The nanobody covers a small surface on the S1 motif domain of RRP5, an rRNA biogenesis protein from Arabidopsis thaliana. There, a short helix runs into a hydrophobic loop, beside a strand that ends in an acidic residue.

Target sequence: NSVVHGYVCNLIENGCFVRFLGRLTGFAPRSKAIDDPKADVSESFFVGQSVRANIVDVNQEKSRITLSLK

Starting nanobody (VHH): EVQLLESGGGEVQPGGSLRLSCAASGFTFPYIQTSWYRQAPGKQREWVSVIYKSGTQRYAESVKGRFTISRDNAKNTLYLQMSSLRAEDTAVYYCAKLAKYRHGGYKEYYNYWGQGTLVTVKP

Structure prediction before any mutation:
Amino acid sequence: NSVVHGYVCNLIENGCFVRFLGRLTGFAPRSKAIDDPKADVSESFFVGQSVRANIVDVNQEKSRITLSLK
Amino acid sequence: EVQLLESGGGEVQPGGSLRLSCAASGFTFPYIQTSWYRQAPGKQREWVSVIYKSGTQRYAESVKGRFTISRDNAKNTLYLQMSSLRAEDTAVYYCAKLAKYRHGGYKEYYNYWGQGTLVTVKP
């Protein structure tokens, strides 16, 4: 049970950050966000975009939540 | 420095049309997408439309068929043509530009925001 709803809050070359549950932030690497390996993140997403994501991994040591948007 | 100046807002009757403009000046950064957002009283800011560097356009479902985003690269200006306006379109409209910033060999994207222009659709 790992489906969350959020919005894209920031973009980098390697993926996008998603804010969900009001205050949590996860990261969707481009490989888990875009099917086309040549596509640019900036041509696929925009800040404020509503997304549905799956939580793929939670790394408590690094305080990192990894998401998939596929 | 970088300035985004929205204009074209105003009061309009239901079913009417407005054309919003966003003039950009002071640019030294490459911009890779530009967009319109709006914020109605008491609501969160919501996305309306985007035009990517490629020229591809996308629209929120609530405005599809009624709004058209475009840009004039020679004038460094973004436009939003609004038609068939409804009361729920009443909001402050903001333009935003996503810019790529190089910092120590690392690239990040930042949104620059305008100050907004009010659109009021009267009963």

Every structure and binding outcome here is computed, and none comes from a measurement. Residues are numbered sequentially along each chain, without an antibody numbering scheme.

In the starting model, the binder's CDR1 and CDR2 loops meet the target's helix at Ser42 and Glu43 and the following loop at Phe45 and Phe46. Binder framework residues Trp47 and Tyr37 contact target Phe46 and Val47, respectively, while CDR3 reaches across to target Leu11, Ile12 and Glu13. Each trial modifies the best design so far and is compared with it.

## Trial 1: Leu98Tyr, Tyr109Phe, Asn111Gln

I'd call Leu98Tyr with Tyr109Phe and Asn111Gln a predicted loser for binding the target. Beforehand, in CDR3, Leu98 grazes the target, Tyr109 hydrogen-bonds to target Asp40, and Asn111 rests against target Val47. Phenylalanine lacks the hydroxyl for that bond, and the other substitutions add bulk. The variant cannot be placed reliably, so the cause stays open, and the starting design is kept.

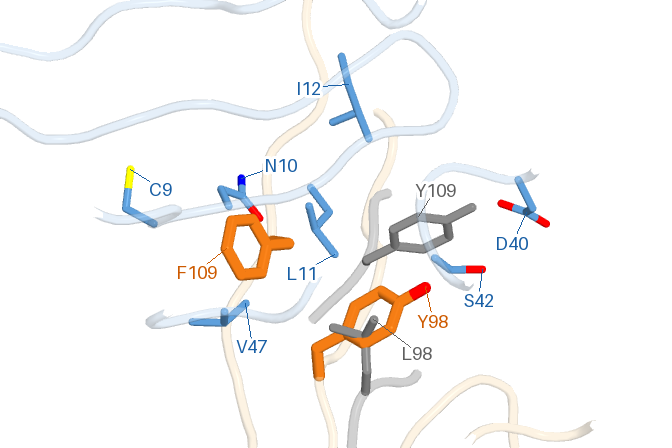
Tyr109Phe and Leu98Tyr are overlaid on the earlier pose, with old side chains gray, new ones orange, and target residues including Leu11, Asp40 and Val47 blue. Each close-up shows one of several predicted models, with close polar atoms joined by dashes; the text goes by what most predictions agree on, which may be fewer bonds.

## Trial 2: Ile32Leu, Lys53Arg, Tyr109Leu

The variant with Ile32Leu, Lys53Arg and Tyr109Leu, modelled in complex with the target, is seemingly a stronger binder. In CDR1, Leu32 still lies against target Ser42, and in CDR2, Arg53 keeps the backbone hydrogen bond to target Glu43. Leu109 retains target Leu11 and Ile12 but gives up Ser42 and Asp40, while binder Asn111 loosens from target Val47. Leucine may suit the aliphatic strand better than tyrosine, though no single substitution can be credited. All three carry forward.

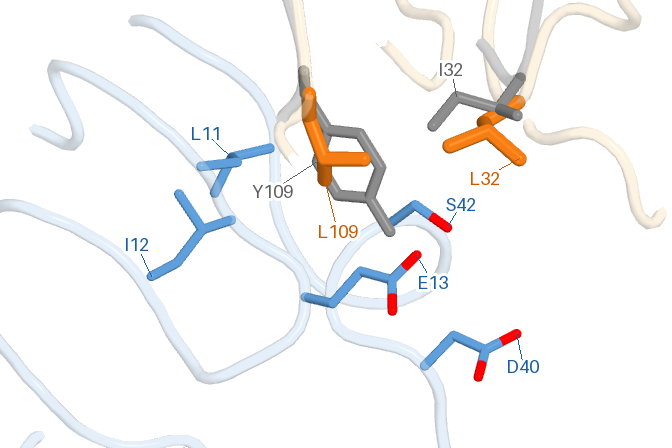
Tyr109Leu and Ile32Leu are shown with target Leu11, Ile12, Asp40 and Ser42.

## Trial 3: Gln33Asn, Tyr106Arg, Asn111Leu

With Gln33Asn, Tyr106Arg and Asn111Leu, predicted affinity seems far lower than that of the best design so far. Gln33 in CDR1 hydrogen-bonds to the target backbone at Ser42 and Phe45 and leans on Phe46, whereas Tyr106 and Asn111 in CDR3 only brush the target. Shortening such a well-connected residue could be costly, but no dependable pose emerges to confirm this. The set is dropped.

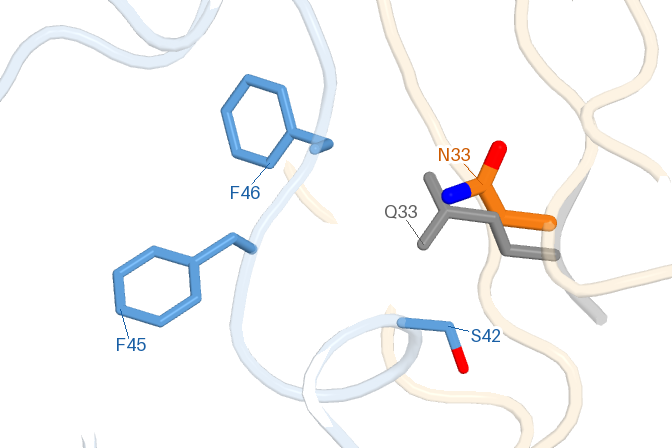
Gln33Asn is shown with target Ser42, Phe45 and Phe46.

## Trial 4: Asn111Leu

I'd call Asn111Leu alone a predicted winner for binding. Where asparagine hardly reaches target Val47, leucine settles against it, plausibly because a nonpolar side chain is a better partner for valine. The substitution is kept, and it shows that a losing combination can hide a useful change.

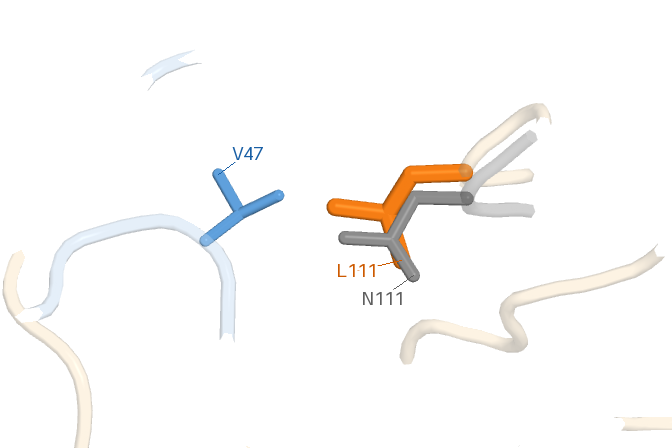
Asn111Leu is shown beside target Val47.

## Trial 5: Gln33Lys, Ser54Asn, Glu108Val

Modelled with the target, the Gln33Lys, Ser54Asn and Glu108Val variant appears to be a much weaker binder. It replaces two hydrogen-bonding residues: Gln33, which engages the target backbone, and Ser54 in CDR2, which engages target Glu43. Glu108 in CDR3 has no lasting contact to lose. Disrupted hydrogen bonds are a reasonable guess, but the variant's placement is uncertain. None of these changes is kept.

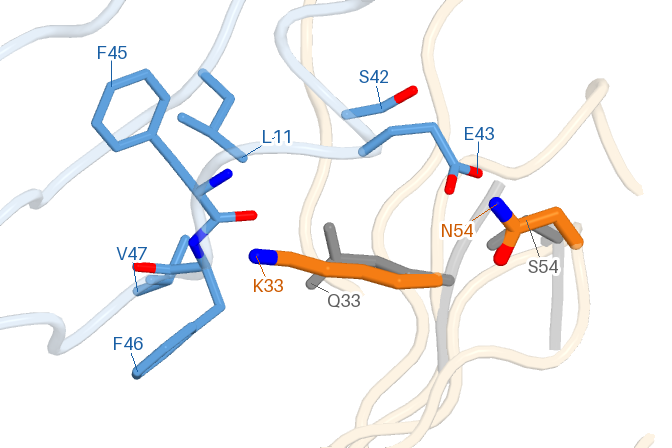
Gln33Lys and Ser54Asn are overlaid on the earlier pose near target Ser42, Glu43, Phe45 and Phe46.

## Trial 6: Tyr52Phe

Seemingly, the Tyr52Phe variant's computed affinity is higher than that of the best design so far. Both rings sit against target Ser42 and Glu43 from CDR2, so the contacts do not explain the gain. Perhaps the hydroxyl pays a price for leaving water without earning a hydrogen bond in return. Phe52 carries forward.

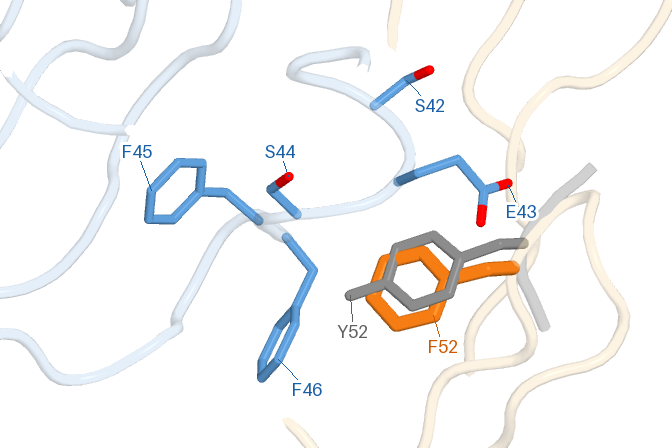
Tyr52Phe is shown with the target stretch from Ser42 to Phe46.

## Trial 7: Phe52Tyr, Ser54Asp, Leu111Asp

I'd call Phe52Tyr with Ser54Asp and Leu111Asp a heavy loser in predicted binding. It reverses the previous gain and introduces two negative charges, one at a position facing target Glu43 and another facing hydrophobic Val47. Each could hurt, though the model gives no trustworthy arrangement to inspect. The set is discarded.

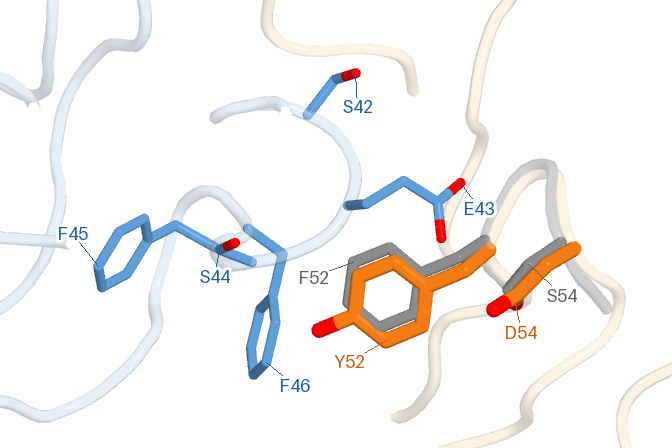
Phe52Tyr and Ser54Asp are overlaid on the earlier pose beside target Ser42 through Phe46.

## Trial 8: Ser54Asp

The Ser54Asp variant, modelled on the target, is seemingly a weaker binder. Serine hydrogen-bonds to target Glu43 through both backbone and side chain. Aspartate holds no stable contact, and binder Arg53 loses its own bond to Glu43 as well. Repulsion between the two carboxylates is the likely reason, and Ser54 stays.

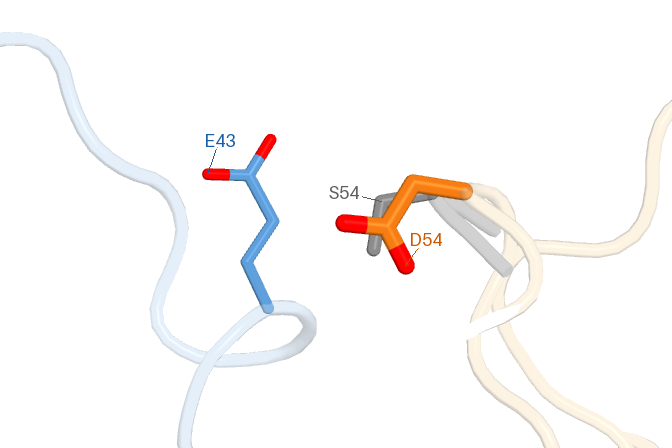
Ser54Asp is shown with target Glu43.

## Trial 9: Arg53Lys

With Arg53Lys, predicted affinity seems about the same as that of the best design so far. Arginine bonds to target Glu43 through its backbone, while lysine here only skims that residue. The shared positive charge may make the two comparable near an acidic partner. Arg53 is retained.

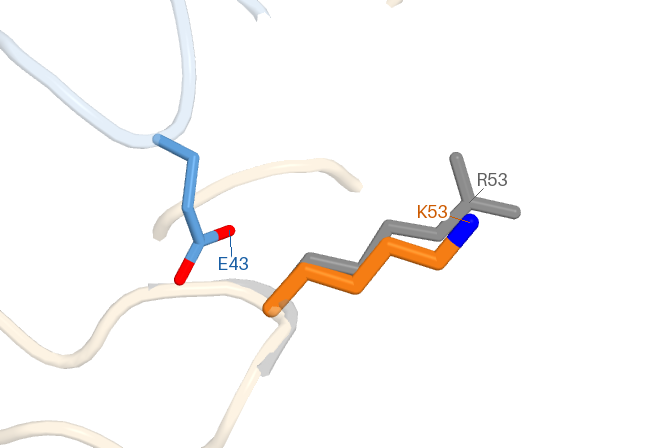
Arg53Lys is shown with target Glu43.

## Trial 10: Phe52Lys

I'd call Phe52Lys a predicted loser by a wide margin. The ring that lies against target Ser42 and Glu43 is gone, and no convincing pose remains. Lysine might look attractive near a glutamate, but its flexible chain probably cannot replace a broad, flat packing surface. Phe52 stays.

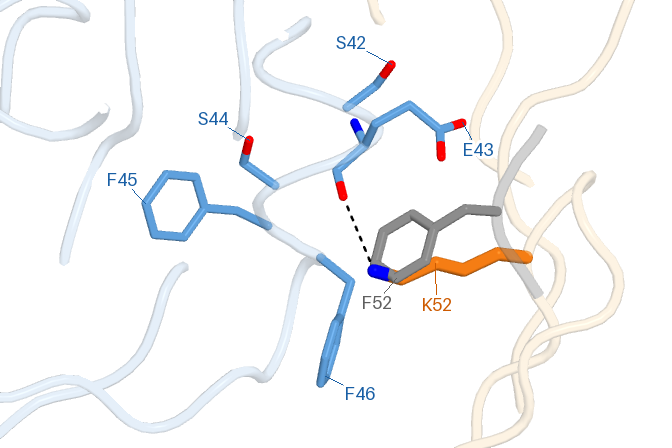
Phe52Lys is shown with target Ser42 through Phe46.

## Trial 11: Val50Ser, Lys107Phe, Leu109Ile

In the model, the Val50Ser, Lys107Phe and Leu109Ile variant looks like a far weaker binder. Beforehand, Val50 in CDR2 touches target Phe46, Lys107 in CDR3 grazes target Glu13, and Leu109 covers target Leu11 through Glu13. A polar serine or a differently branched isoleucine could spoil that packing, but with three changes and no reliable pose, the cause is unresolved. All three are dropped.

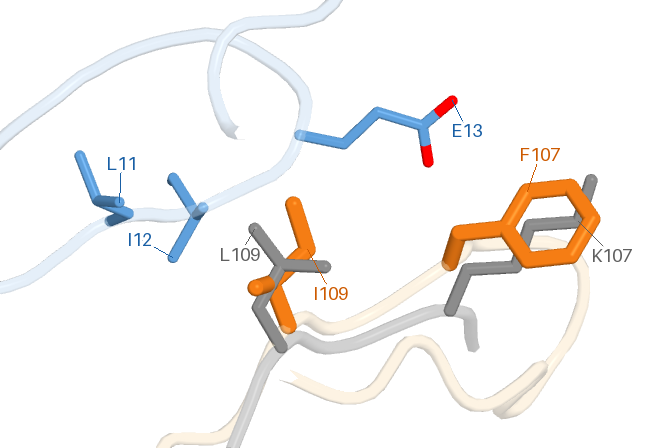
Leu109Ile and Lys107Phe are shown with target Leu11, Ile12 and Glu13.

## Trial 12: Gln33Leu

Seemingly, the Gln33Leu variant's predicted affinity is far below that of the best design so far. Leucine's side chain cannot make glutamine's hydrogen bonds to the target backbone at Ser42 and Phe45, and the complex can no longer be modelled with confidence. This suggests that hydrophobicity near target Phe46 is no replacement for those bonds. Gln33 stays.

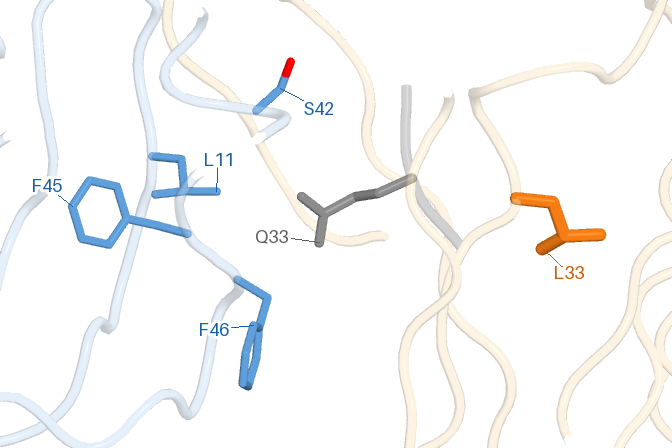
Gln33Leu is overlaid on the earlier pose near target Leu11, Ser42, Phe45 and Phe46.

## Trial 13: Leu32Asp

I'd call Leu32Asp a predicted loser for binding. Leucine rests on target Ser42, whereas aspartate finds no steady partner, perhaps because its charge favors water. The effect also reaches CDR3, where Lys100 loses its salt bridge to target Glu13 and Leu109 loses contact with the same residue. Leu32 is kept.

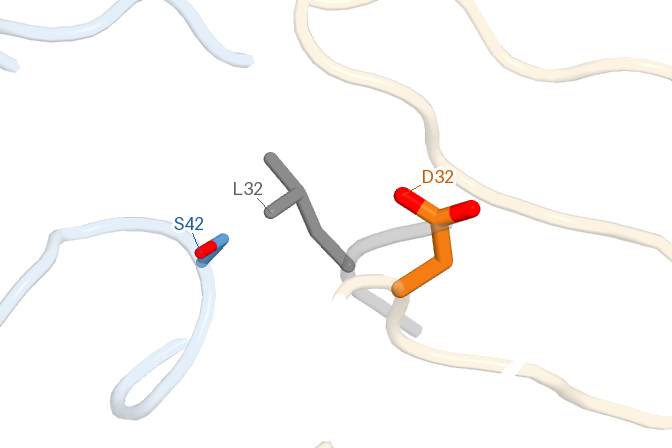
Leu32Asp is shown with target Ser42.

## Trial 14: Gln33Asn

The variant with Gln33Asn alone, modelled in the complex, is seemingly a weaker binder. Asparagine preserves the hydrogen bonds to the target backbone at Ser42 and Phe45 but no longer lies against Phe46. Glutamine's extra methylene apparently lets it bond and pack at once, and Gln33 remains.

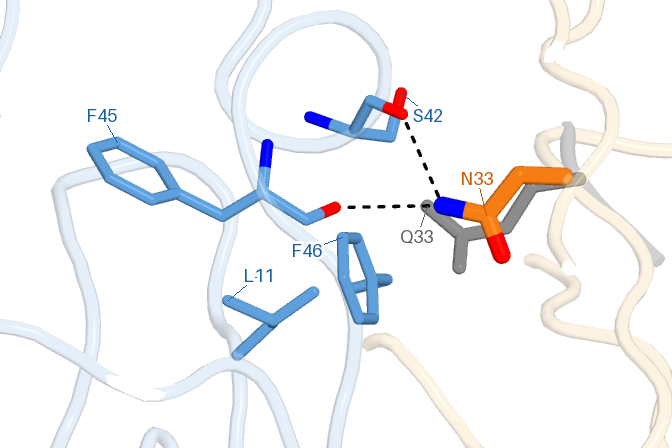
Gln33Asn is shown with target Leu11, Ser42, Phe45 and Phe46.

## Trial 15: Leu111Phe

With Leu111Phe, computed affinity seems much lower than that of the best design so far. Both side chains contact target Val47, so the contacts alone do not account for the drop. A rigid ring may fit this spot less comfortably than leucine, which is retained.

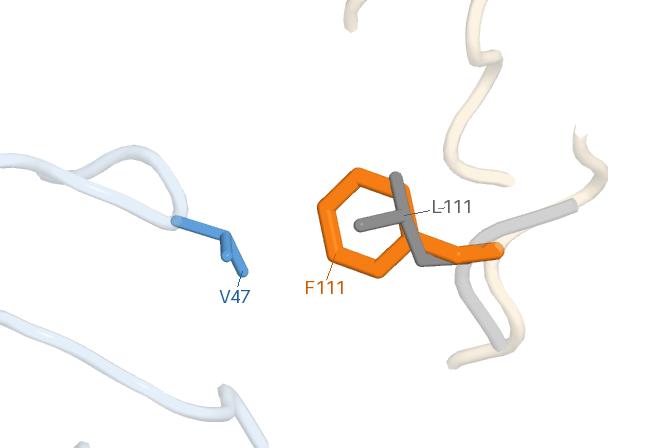
Leu111Phe is shown beside target Val47.

## Trial 16: Leu111Trp

I'd call Leu111Trp a loser in predicted binding. Tryptophan keeps the contact with target Val47 and adds a hydrogen bond to target Asn10, but binder Leu98 comes away from target Ser42. The new bond may partly offset an awkward aromatic fit, which would explain why this larger ring costs less than phenylalanine. Leu111 stays.

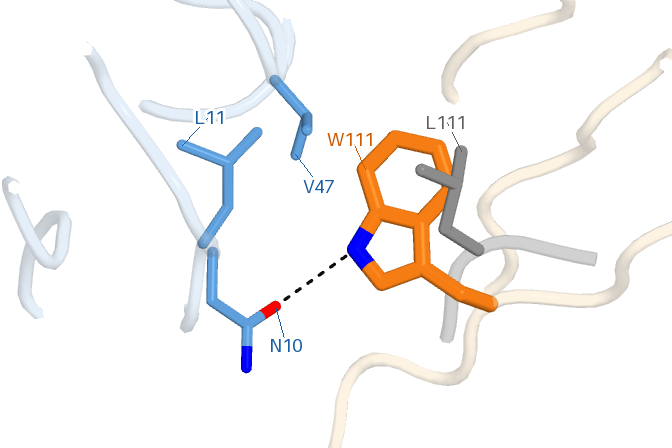
Leu111Trp is shown with target Asn10, Leu11 and Val47.

## Trial 17: Lys107Arg

The Lys107Arg variant, modelled with the target, is seemingly little different as a binder. Arginine lies against target Glu13, which lysine only brushes, yet the closer contact brings no clear benefit. The position may be too peripheral for a swap between positive residues to matter, and Lys107 is kept.

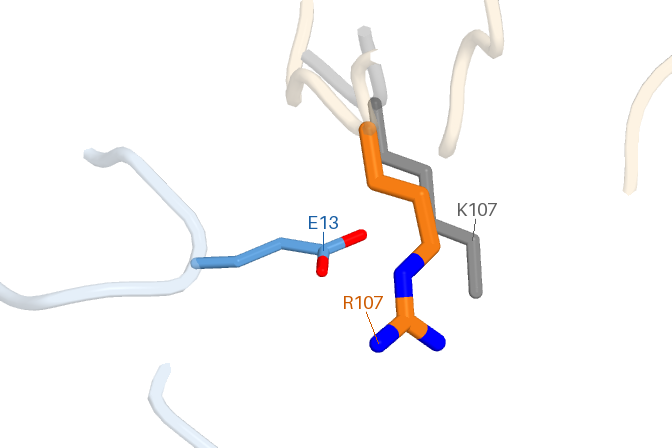
Lys107Arg is shown with target Glu13.

## The resulting design

The best design overall comes from trial 6 and carries Ile32Leu, Tyr52Phe, Lys53Arg, Tyr109Leu and Asn111Leu. It is predicted to bind far better than the start, with moderate confidence in the modelled interface.

Final sequence: EVQLLESGGGEVQPGGSLRLSCAASGFTFPYLQTSWYRQAPGKQREWVSVIFRSGTQRYAESVKGRFTISRDNAKNTLYLQMSSLRAEDTAVYYCAKLAKYRHGGYKELYLYWGQGTLVTVKP

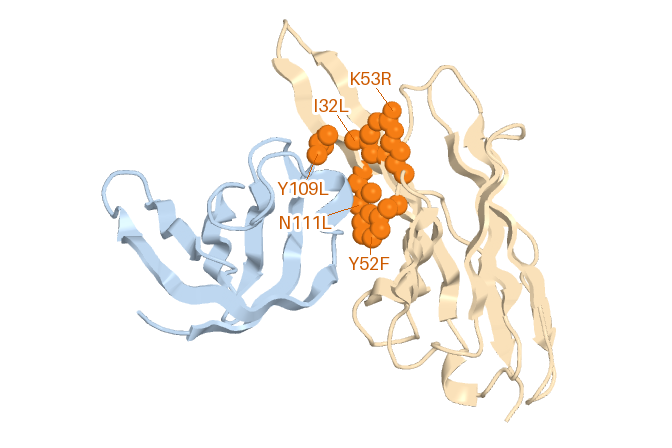
The whole final complex shows the target in pale blue and the binder in pale orange, with side chains that differ from the start as orange spheres.

Around the target's helix, the predictions favor glutamine at binder position 33, which both bonds to the target backbone and reaches Phe46. They also favor phenylalanine at 52 against the helix, and serine at 54 to hydrogen-bond with target Glu43. Either lysine or arginine serves at 53 and 107.

Leucine is the preferred residue at binder position 111, against target Val47. Leucines at 32 and 109 cover target Ser42 and the strand, although their gain appears only as part of a group. Binder Tyr37, Trp47 and Val50 hold the hydrophobic loop, Leu98 meets target Ser42, and Lys100 pairs with target Glu13, but none of these is tested alone.

The predictions argue against aspartate at binder positions 32 and 54, lysine at 52, leucine or asparagine at 33, and phenylalanine or tryptophan at 111. Overall, they favor close-fitting nonpolar side chains around intact hydrogen bonds to the target's backbone and Glu43.